Target, a JAB domain-containing protein from Blautia (possibly a single domain of it): MIARKYETRLDENGLVAFEKVWSKRMNSYNSNHQFRNPDEVYKLCKTLKLDTYAEEHVFLLIFDFKMHFKSFIEIGIGTNYACVFDRRGIAQKVLMLNAGVFIIVHNHPSGDPTPSESDIDAARKIDEIGQLIDIHMKDFMMIGSETYYSVKENEDI

Starting binder, a nanobody of 125 residues: EVQLQASGGGFVQPGGSLRLSCAASGYLFGWYAMGWFRQAPGKEREFVSAIGNSTGGKTYYADSVKGRFTISRDNSKNTVYLQMNSLRAEDTATYYCAPLERASSYGDVSGIKYWGQGTQVTVSS

Here is the predicted structure of the unmutated complex.
């Protein structure tokens, strides 16, 4: 399986461009691996070291309709913020990265994945955007050092 | 997208036990909550129990079965279970399993298009 990280920049005409930061062969996954549950997504996040950032980060993980992992992009960094900063930017990224479905992943540097009220509020708002554009949020996950919290599993939305 | 097959029904005396299984096919099983429903002849289909999409997920029970029935799931086997203890004559029904968007939304069965064949449970003295 190949994991691809993207970022957005403005090109010389002021248009949004999606640039590949890197690609990495993930040897622990078959090229056609289908992600079957939140625990498998959490293990992917640990393999990508998304749980080890010193700050709170928010990532957008892109899957096709058959749950093959395609790519990911960072959508937020912050020590003092709620996780929802740019719903327009999320919609842009899921459309341009050609998502079948997507998952939001948010790390807690404390290692405790228990969500804040702001995390749950962000999940609700992003779920609404996904429904509106018909590209559904499969889950919103907080990742800790030892486990995860899935908003869908806990029915917070 | 998820094909479901319920099994494990049979004939049992009052106070007896049965364990129902619902095997699913497909890679999406771990992304769905699951519910058990039942229908007696001449009655509407009714909710029995539901479980969230993870092994050890949040569970819900109809008042008539609380304390007697236990729902569980094993995502490695794509299977949901219903352990039925202290069975009564009024538990006689065809039992069905179905995927749910949320375990807590078990009351809205109008969106479920395919119920499968179910499994018969008969409790008789």

The site spans the target's Gln34 to Pro38, Val41, Lys66, Met67, the strand residues Ile103 and Asp139, Lys138, and an acidic tail running from Lys152 to Ile157. The nanobody initially reaches this tail with CDR2, CDR3 and one framework residue, while CDR1 meets the remainder. Numbering is sequential along each chain, not by an antibody scheme.

All structures and effects on binding here are computed, not measured. Each trial edits the baseline, the best design so far.

## Trial 1: Y27H

Q: Is predicted binding better after Y27H, or not?

A: Not better; about unchanged. In CDR1, Tyr27 lies against the target's Gln34, Lys66 and Met67 and hydrogen-bonds to the Phe65 backbone. Histidine gives up Met67 and Phe65 but bonds to Gln34 and the Lys66 backbone, apparently an even trade. Tyr27 stays.

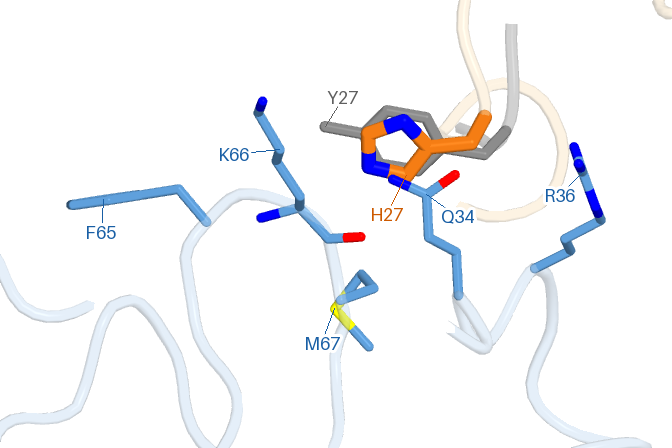
Y27H near the target's Gln34, Lys66 and Met67, with the old side chain gray, the new one orange and target residues blue. Throughout, dashed lines are the polar contacts of just the one model drawn; the discussion ignores those that don't recur across predictions.

## Trial 2: Y27M

Q: How does Y27M affect predicted binding?

A: It improves it, and Met27 enters the baseline. Methionine keeps none of tyrosine's contacts steadily, but other binder residues gain: Leu28 reaches the target's Gln34, Trp31 reaches Asp139, and the Glu101 backbone bonds to Lys152. Removing the ring may let the binder settle more favorably.

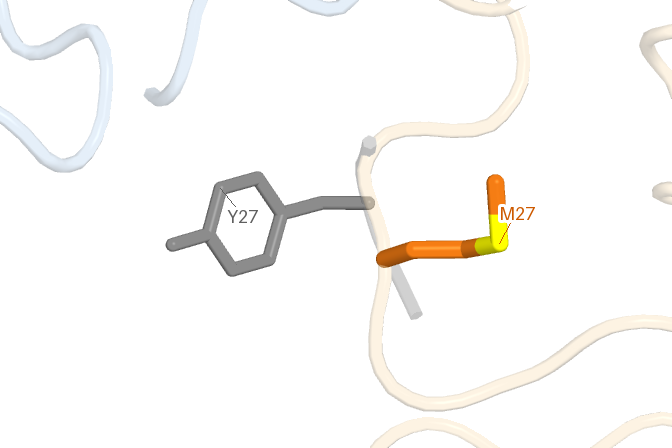
Y27M, with the old binder laid onto the new pose and no target residue near enough to draw.

## Trial 3: G30N and E101P

Q: Do G30N and E101P together raise predicted binding?

A: They don't; they lower it sharply, leaving no reliable pose. Gly30 in CDR1 grazes the target's Arg36, Asn37 and Pro38, and the Glu101 backbone in CDR3 bonds to Lys152. Asparagine adds bulk and proline constrains the backbone, so either could be responsible. Both are dropped.

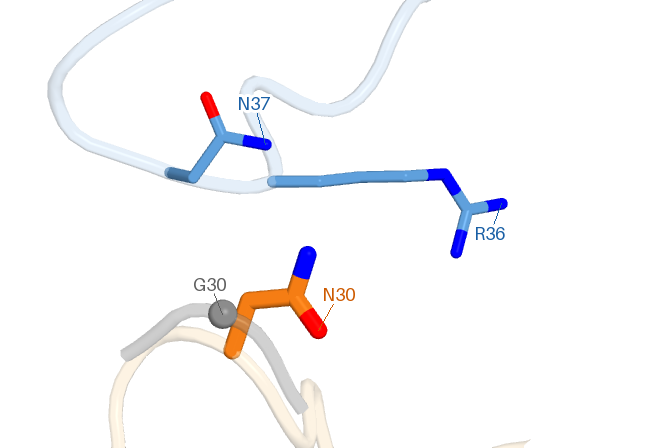
G30N beside the target's Arg36 and Asn37.

## Trial 4: S54N

Q: Is the S54N variant predicted to bind more poorly than the baseline?

A: No, about equally. Ser54 in CDR2 rests against the target's Glu153. Asparagine keeps that contact and adds a hydrogen bond, which may gain little because water competes for the same polar groups. Ser54 stays.

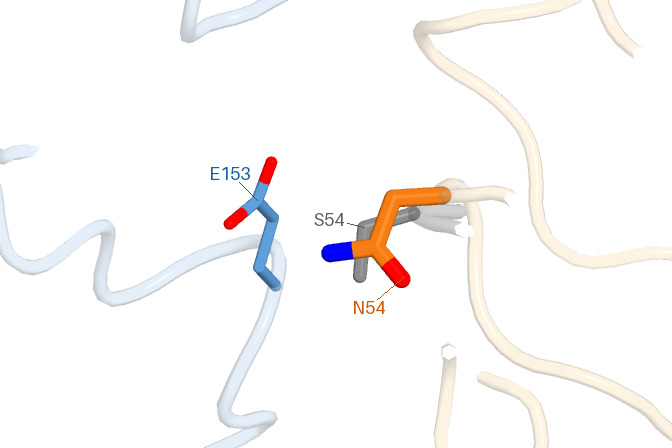
S54N beside the target's Glu153.

## Trial 5: L28Y and S104N

Q: With L28Y and S104N, is predicted binding stronger or weaker?

A: Neither; about equal, though the pose shifts. In CDR1, Leu28 touches the target's Gln34 and Met67, whereas Tyr28 lies against Asn37, Pro38 and Glu153, bonding to the last. In CDR3, Asn104 loses serine's hydrogen bonds to Glu155. The binder's Trp31 swaps its bonds to the Phe35 and Arg36 backbones for one to Asp139. Gains and losses seem to cancel, and neither edit is kept.

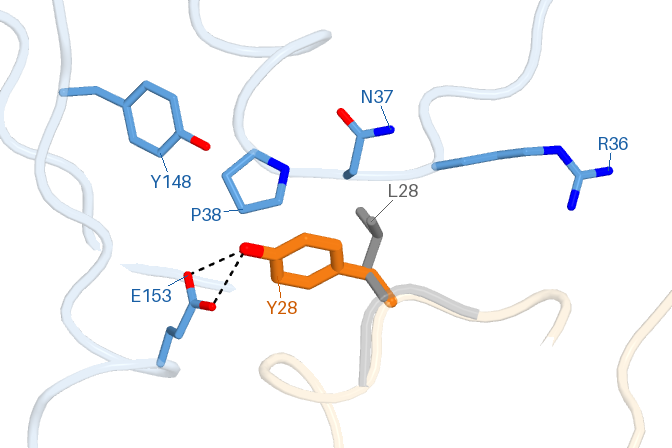
L28Y near the target's Asn37, Pro38 and Glu153, with the old binder laid onto the new pose.

## Trial 6: R102K

Q: Is binding expected to be better after R102K, or not?

A: Not better; much the same. Arg102 in CDR3 bonds to the backbones of the target's Glu155 and Ile157 and rests on Ile157. Lysine touches both and keeps the Ile157 bond, although the binder's Glu101 loses its bond to Lys152. Either long, positive side chain seems to suit the acidic tail. Arg102 stays.

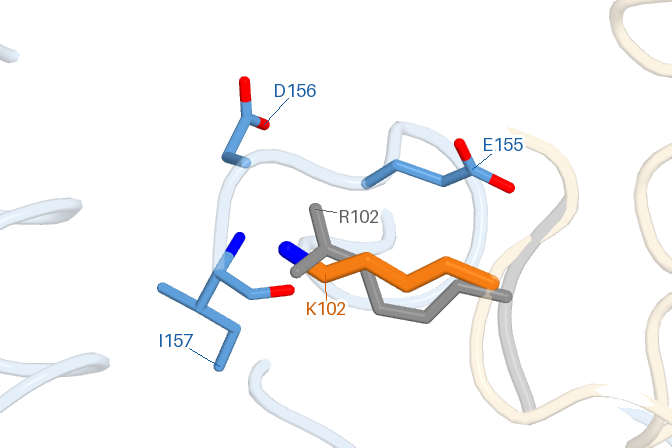
R102K beside the target's Glu155, Asp156 and Ile157.

## Trial 7: W31F

Q: What is the predicted binding outcome of W31F?

A: Greatly impaired binding, with no dependable pose. Trp31 in CDR1 nestles among the target's Arg36, Asn37, Pro38, Val41, Met67, Ile103, Lys138 and Asp139, and bonds to the Phe35 and Arg36 backbones. Phenylalanine is smaller and lacks the ring NH, so it probably loses both fit and hydrogen bonding. Trp31 stays.

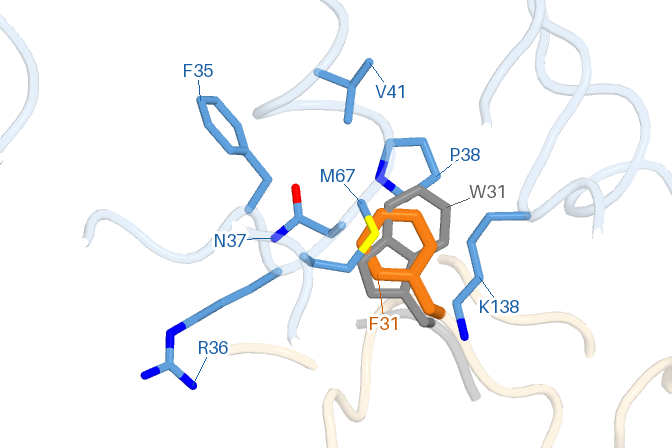
W31F among target residues including Phe35, Arg36, Val41 and Met67.

## Trial 8: R102D

Q: Does R102D raise predicted binding?

A: It doesn't; it lowers it greatly, and no trustworthy pose emerges. Aspartate cannot replace arginine as a donor to the target's Glu155 and Ile157 backbones, and its negative charge is probably repelled by the tail. The edit is dropped.

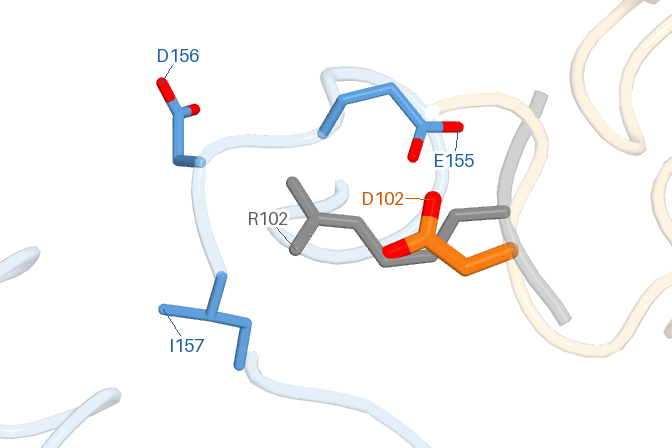
R102D beside the target's Glu155, Asp156 and Ile157.

## Trial 9: L100G and S110A

Q: Is the variant with L100G and S110A a poorer binder than the baseline, as modelled?

A: No, it is a better one, and both edits are kept. Neither CDR3 position holds a steady target contact before or after, but the binder's Glu101 gains a salt bridge to the target's Lys152. The smaller residues may let the loop adjust, though their separate contributions are unknown.

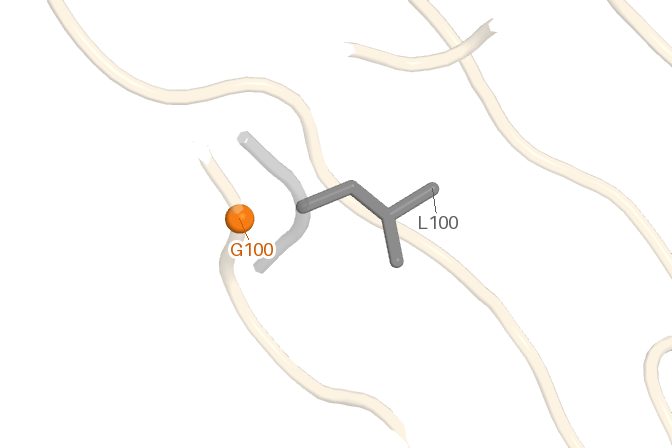
L100G, with no target residue near enough to draw.

## Trial 10: M27Y

Q: Is the M27Y variant's predicted binding stronger or weaker?

A: Weaker. Tyrosine recovers its contacts with the target's Gln34, Phe65, Lys66 and Met67, but the gains that came with methionine at binder Leu28, Trp31 and Glu101 disappear. This supports the idea that the ring's own contacts come at its neighbors' expense. Met27 stays.

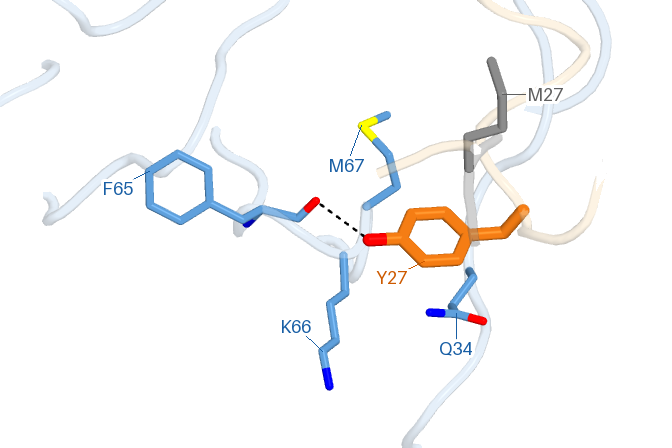
M27Y near the target's Gln34, Phe65, Lys66 and Met67, with the old binder laid onto the new pose.

## Trial 11: G30P

Q: Is predicted binding better after G30P, or not?

A: Not better; far worse. Proline still brushes the target's Arg36 and Asn37, but the binder's Tyr60 and Arg102 lose hydrogen bonds to Glu155, and new contacts, including a salt bridge from Arg102 to the target's Asp127, do not compensate. The loop may need glycine's small size or backbone freedom next to Trp31. Gly30 stays.

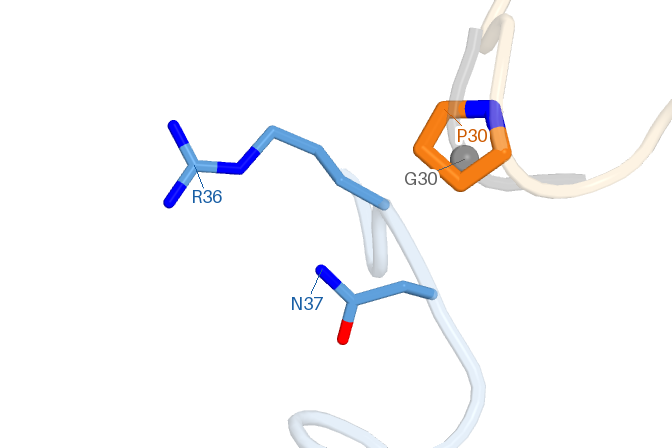
G30P beside the target's Arg36 and Asn37.

## Trial 12: R102E

Q: How does R102E affect computed binding?

A: It impairs it severely, leaving no credible pose. Glutamate is longer than aspartate, yet it cannot donate arginine's bonds to the target's tail either. Since lysine is tolerated, charge is a likelier explanation than reach. Arg102 stays.

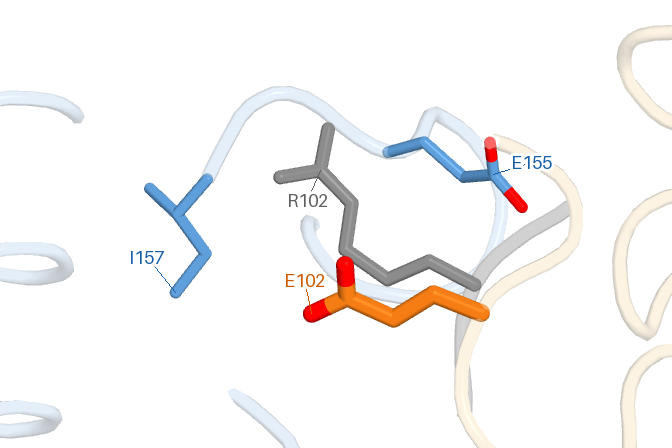
R102E beside the target's Glu155 and Ile157.

## Trial 13: W31Y

Q: Does W31Y raise predicted binding?

A: It doesn't; it lowers it steeply, and the pose becomes uncertain. In this baseline, Trp31 also contacts the target's Lys152. Tyrosine offers a hydrogen-bond donor, but on a smaller ring and in a different place, probably a poor fit for the pocket by Phe35 and Arg36. The edit is dropped.

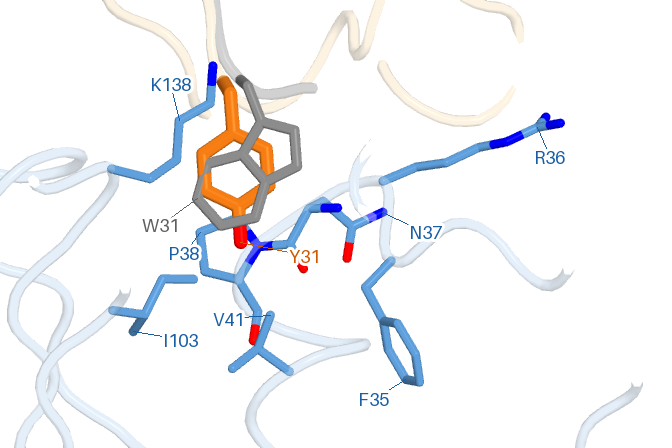
W31Y among target residues including Phe35, Arg36, Val41 and Ile103.

## Trial 14: E101N

Q: Is the E101N variant expected to bind more poorly than the baseline?

A: Yes, more poorly. Asparagine keeps the backbone hydrogen bond to the target's Lys152 but, being neutral, loses the salt bridge. This suggests that the charge pairing itself contributes. Glu101 stays.

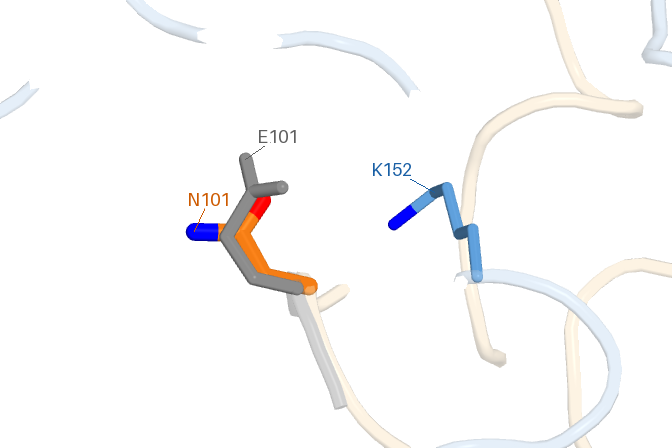
E101N beside the target's Lys152.

## Trial 15: W31H

Q: With W31H, is predicted binding stronger or weaker?

A: Much weaker, with no convincing pose. Histidine has a ring NH, as tryptophan does, but much less nonpolar surface to lay against the target's Val41, Met67 and Ile103. A donor alone appears insufficient, and Trp31 stays.

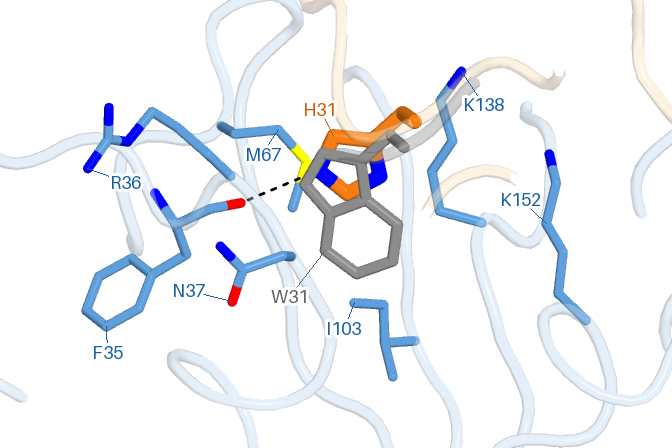
W31H among target residues including Phe35, Arg36, Met67 and Ile103.

## Trial 16: N53M

Q: Is predicted binding better after N53M, or not?

A: Better, yes, and Met53 is kept. Asn53 in CDR2 touches only the target's Glu153, while methionine also reaches Pro38 and Lys152. Its flexible, nonpolar side chain plausibly suits the proline ring and the lysine's hydrocarbon stem. The gain comes even though binder Lys58 loses contact with Asn154 and Tyr60 loses its bond to Glu155.

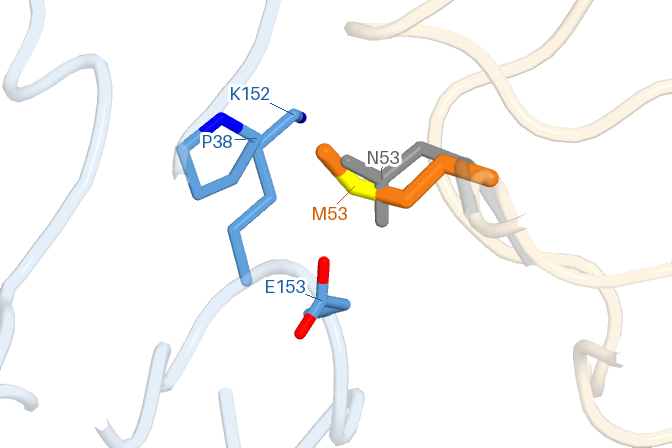
N53M beside the target's Pro38, Lys152 and Glu153.

## The resulting design

The best design overall carries Y27M, N53M, L100G and S110A. It is predicted to bind far better than the starting nanobody, with a confidently modelled interface.

Its sequence: EVQLQASGGGFVQPGGSLRLSCAASGMLFGWYAMGWFRQAPGKEREFVSAIGMSTGGKTYYADSVKGRFTISRDNSKNTVYLQMNSLRAEDTATYYCAPGERASSYGDVAGIKYWGQGTQVTVSS

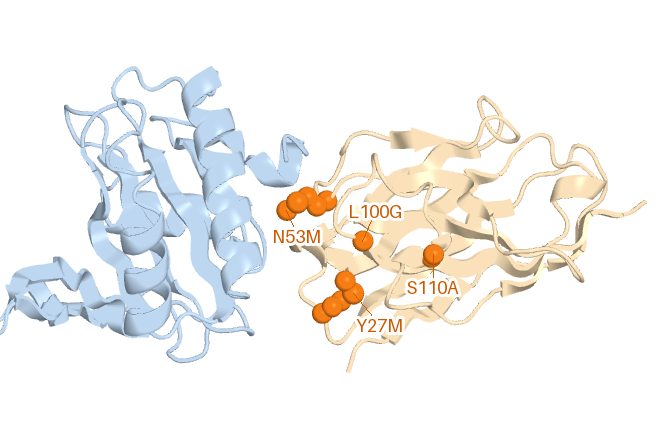
The whole final complex, with the target pale blue, the binder pale orange and side chains that differ from the start as orange spheres.

## What this target wants

The predictions favor tryptophan at binder position 31, filling the pocket around the target's Pro38, Val41, Met67 and Ile103 while bonding to the Phe35 and Arg36 backbones. Around it, they favor glycine at 30 and methionine at 27, which seems to let Leu28 meet the target's Gln34 as well as Met67.

Along the target's tail, they favor methionine at binder position 53 against Pro38 and Lys152, glutamate at 101 paired with Lys152, and arginine or lysine at 102 bonding to the backbone. The binder's Ala103 and Ser104 add hydrogen bonds to Glu155, and either serine or asparagine serves at 54 beside Glu153. Gly100 and Ala110 are favored as a pair, apparently acting indirectly.

The predictions argue most strongly against smaller aromatic rings at 31, proline at 30 and acidic residues at 102, and also against tyrosine at 27 and losing the charge at 101. Extra contacts at one position are no guarantee of better predicted binding, so judge each edit by what happens across the whole interface.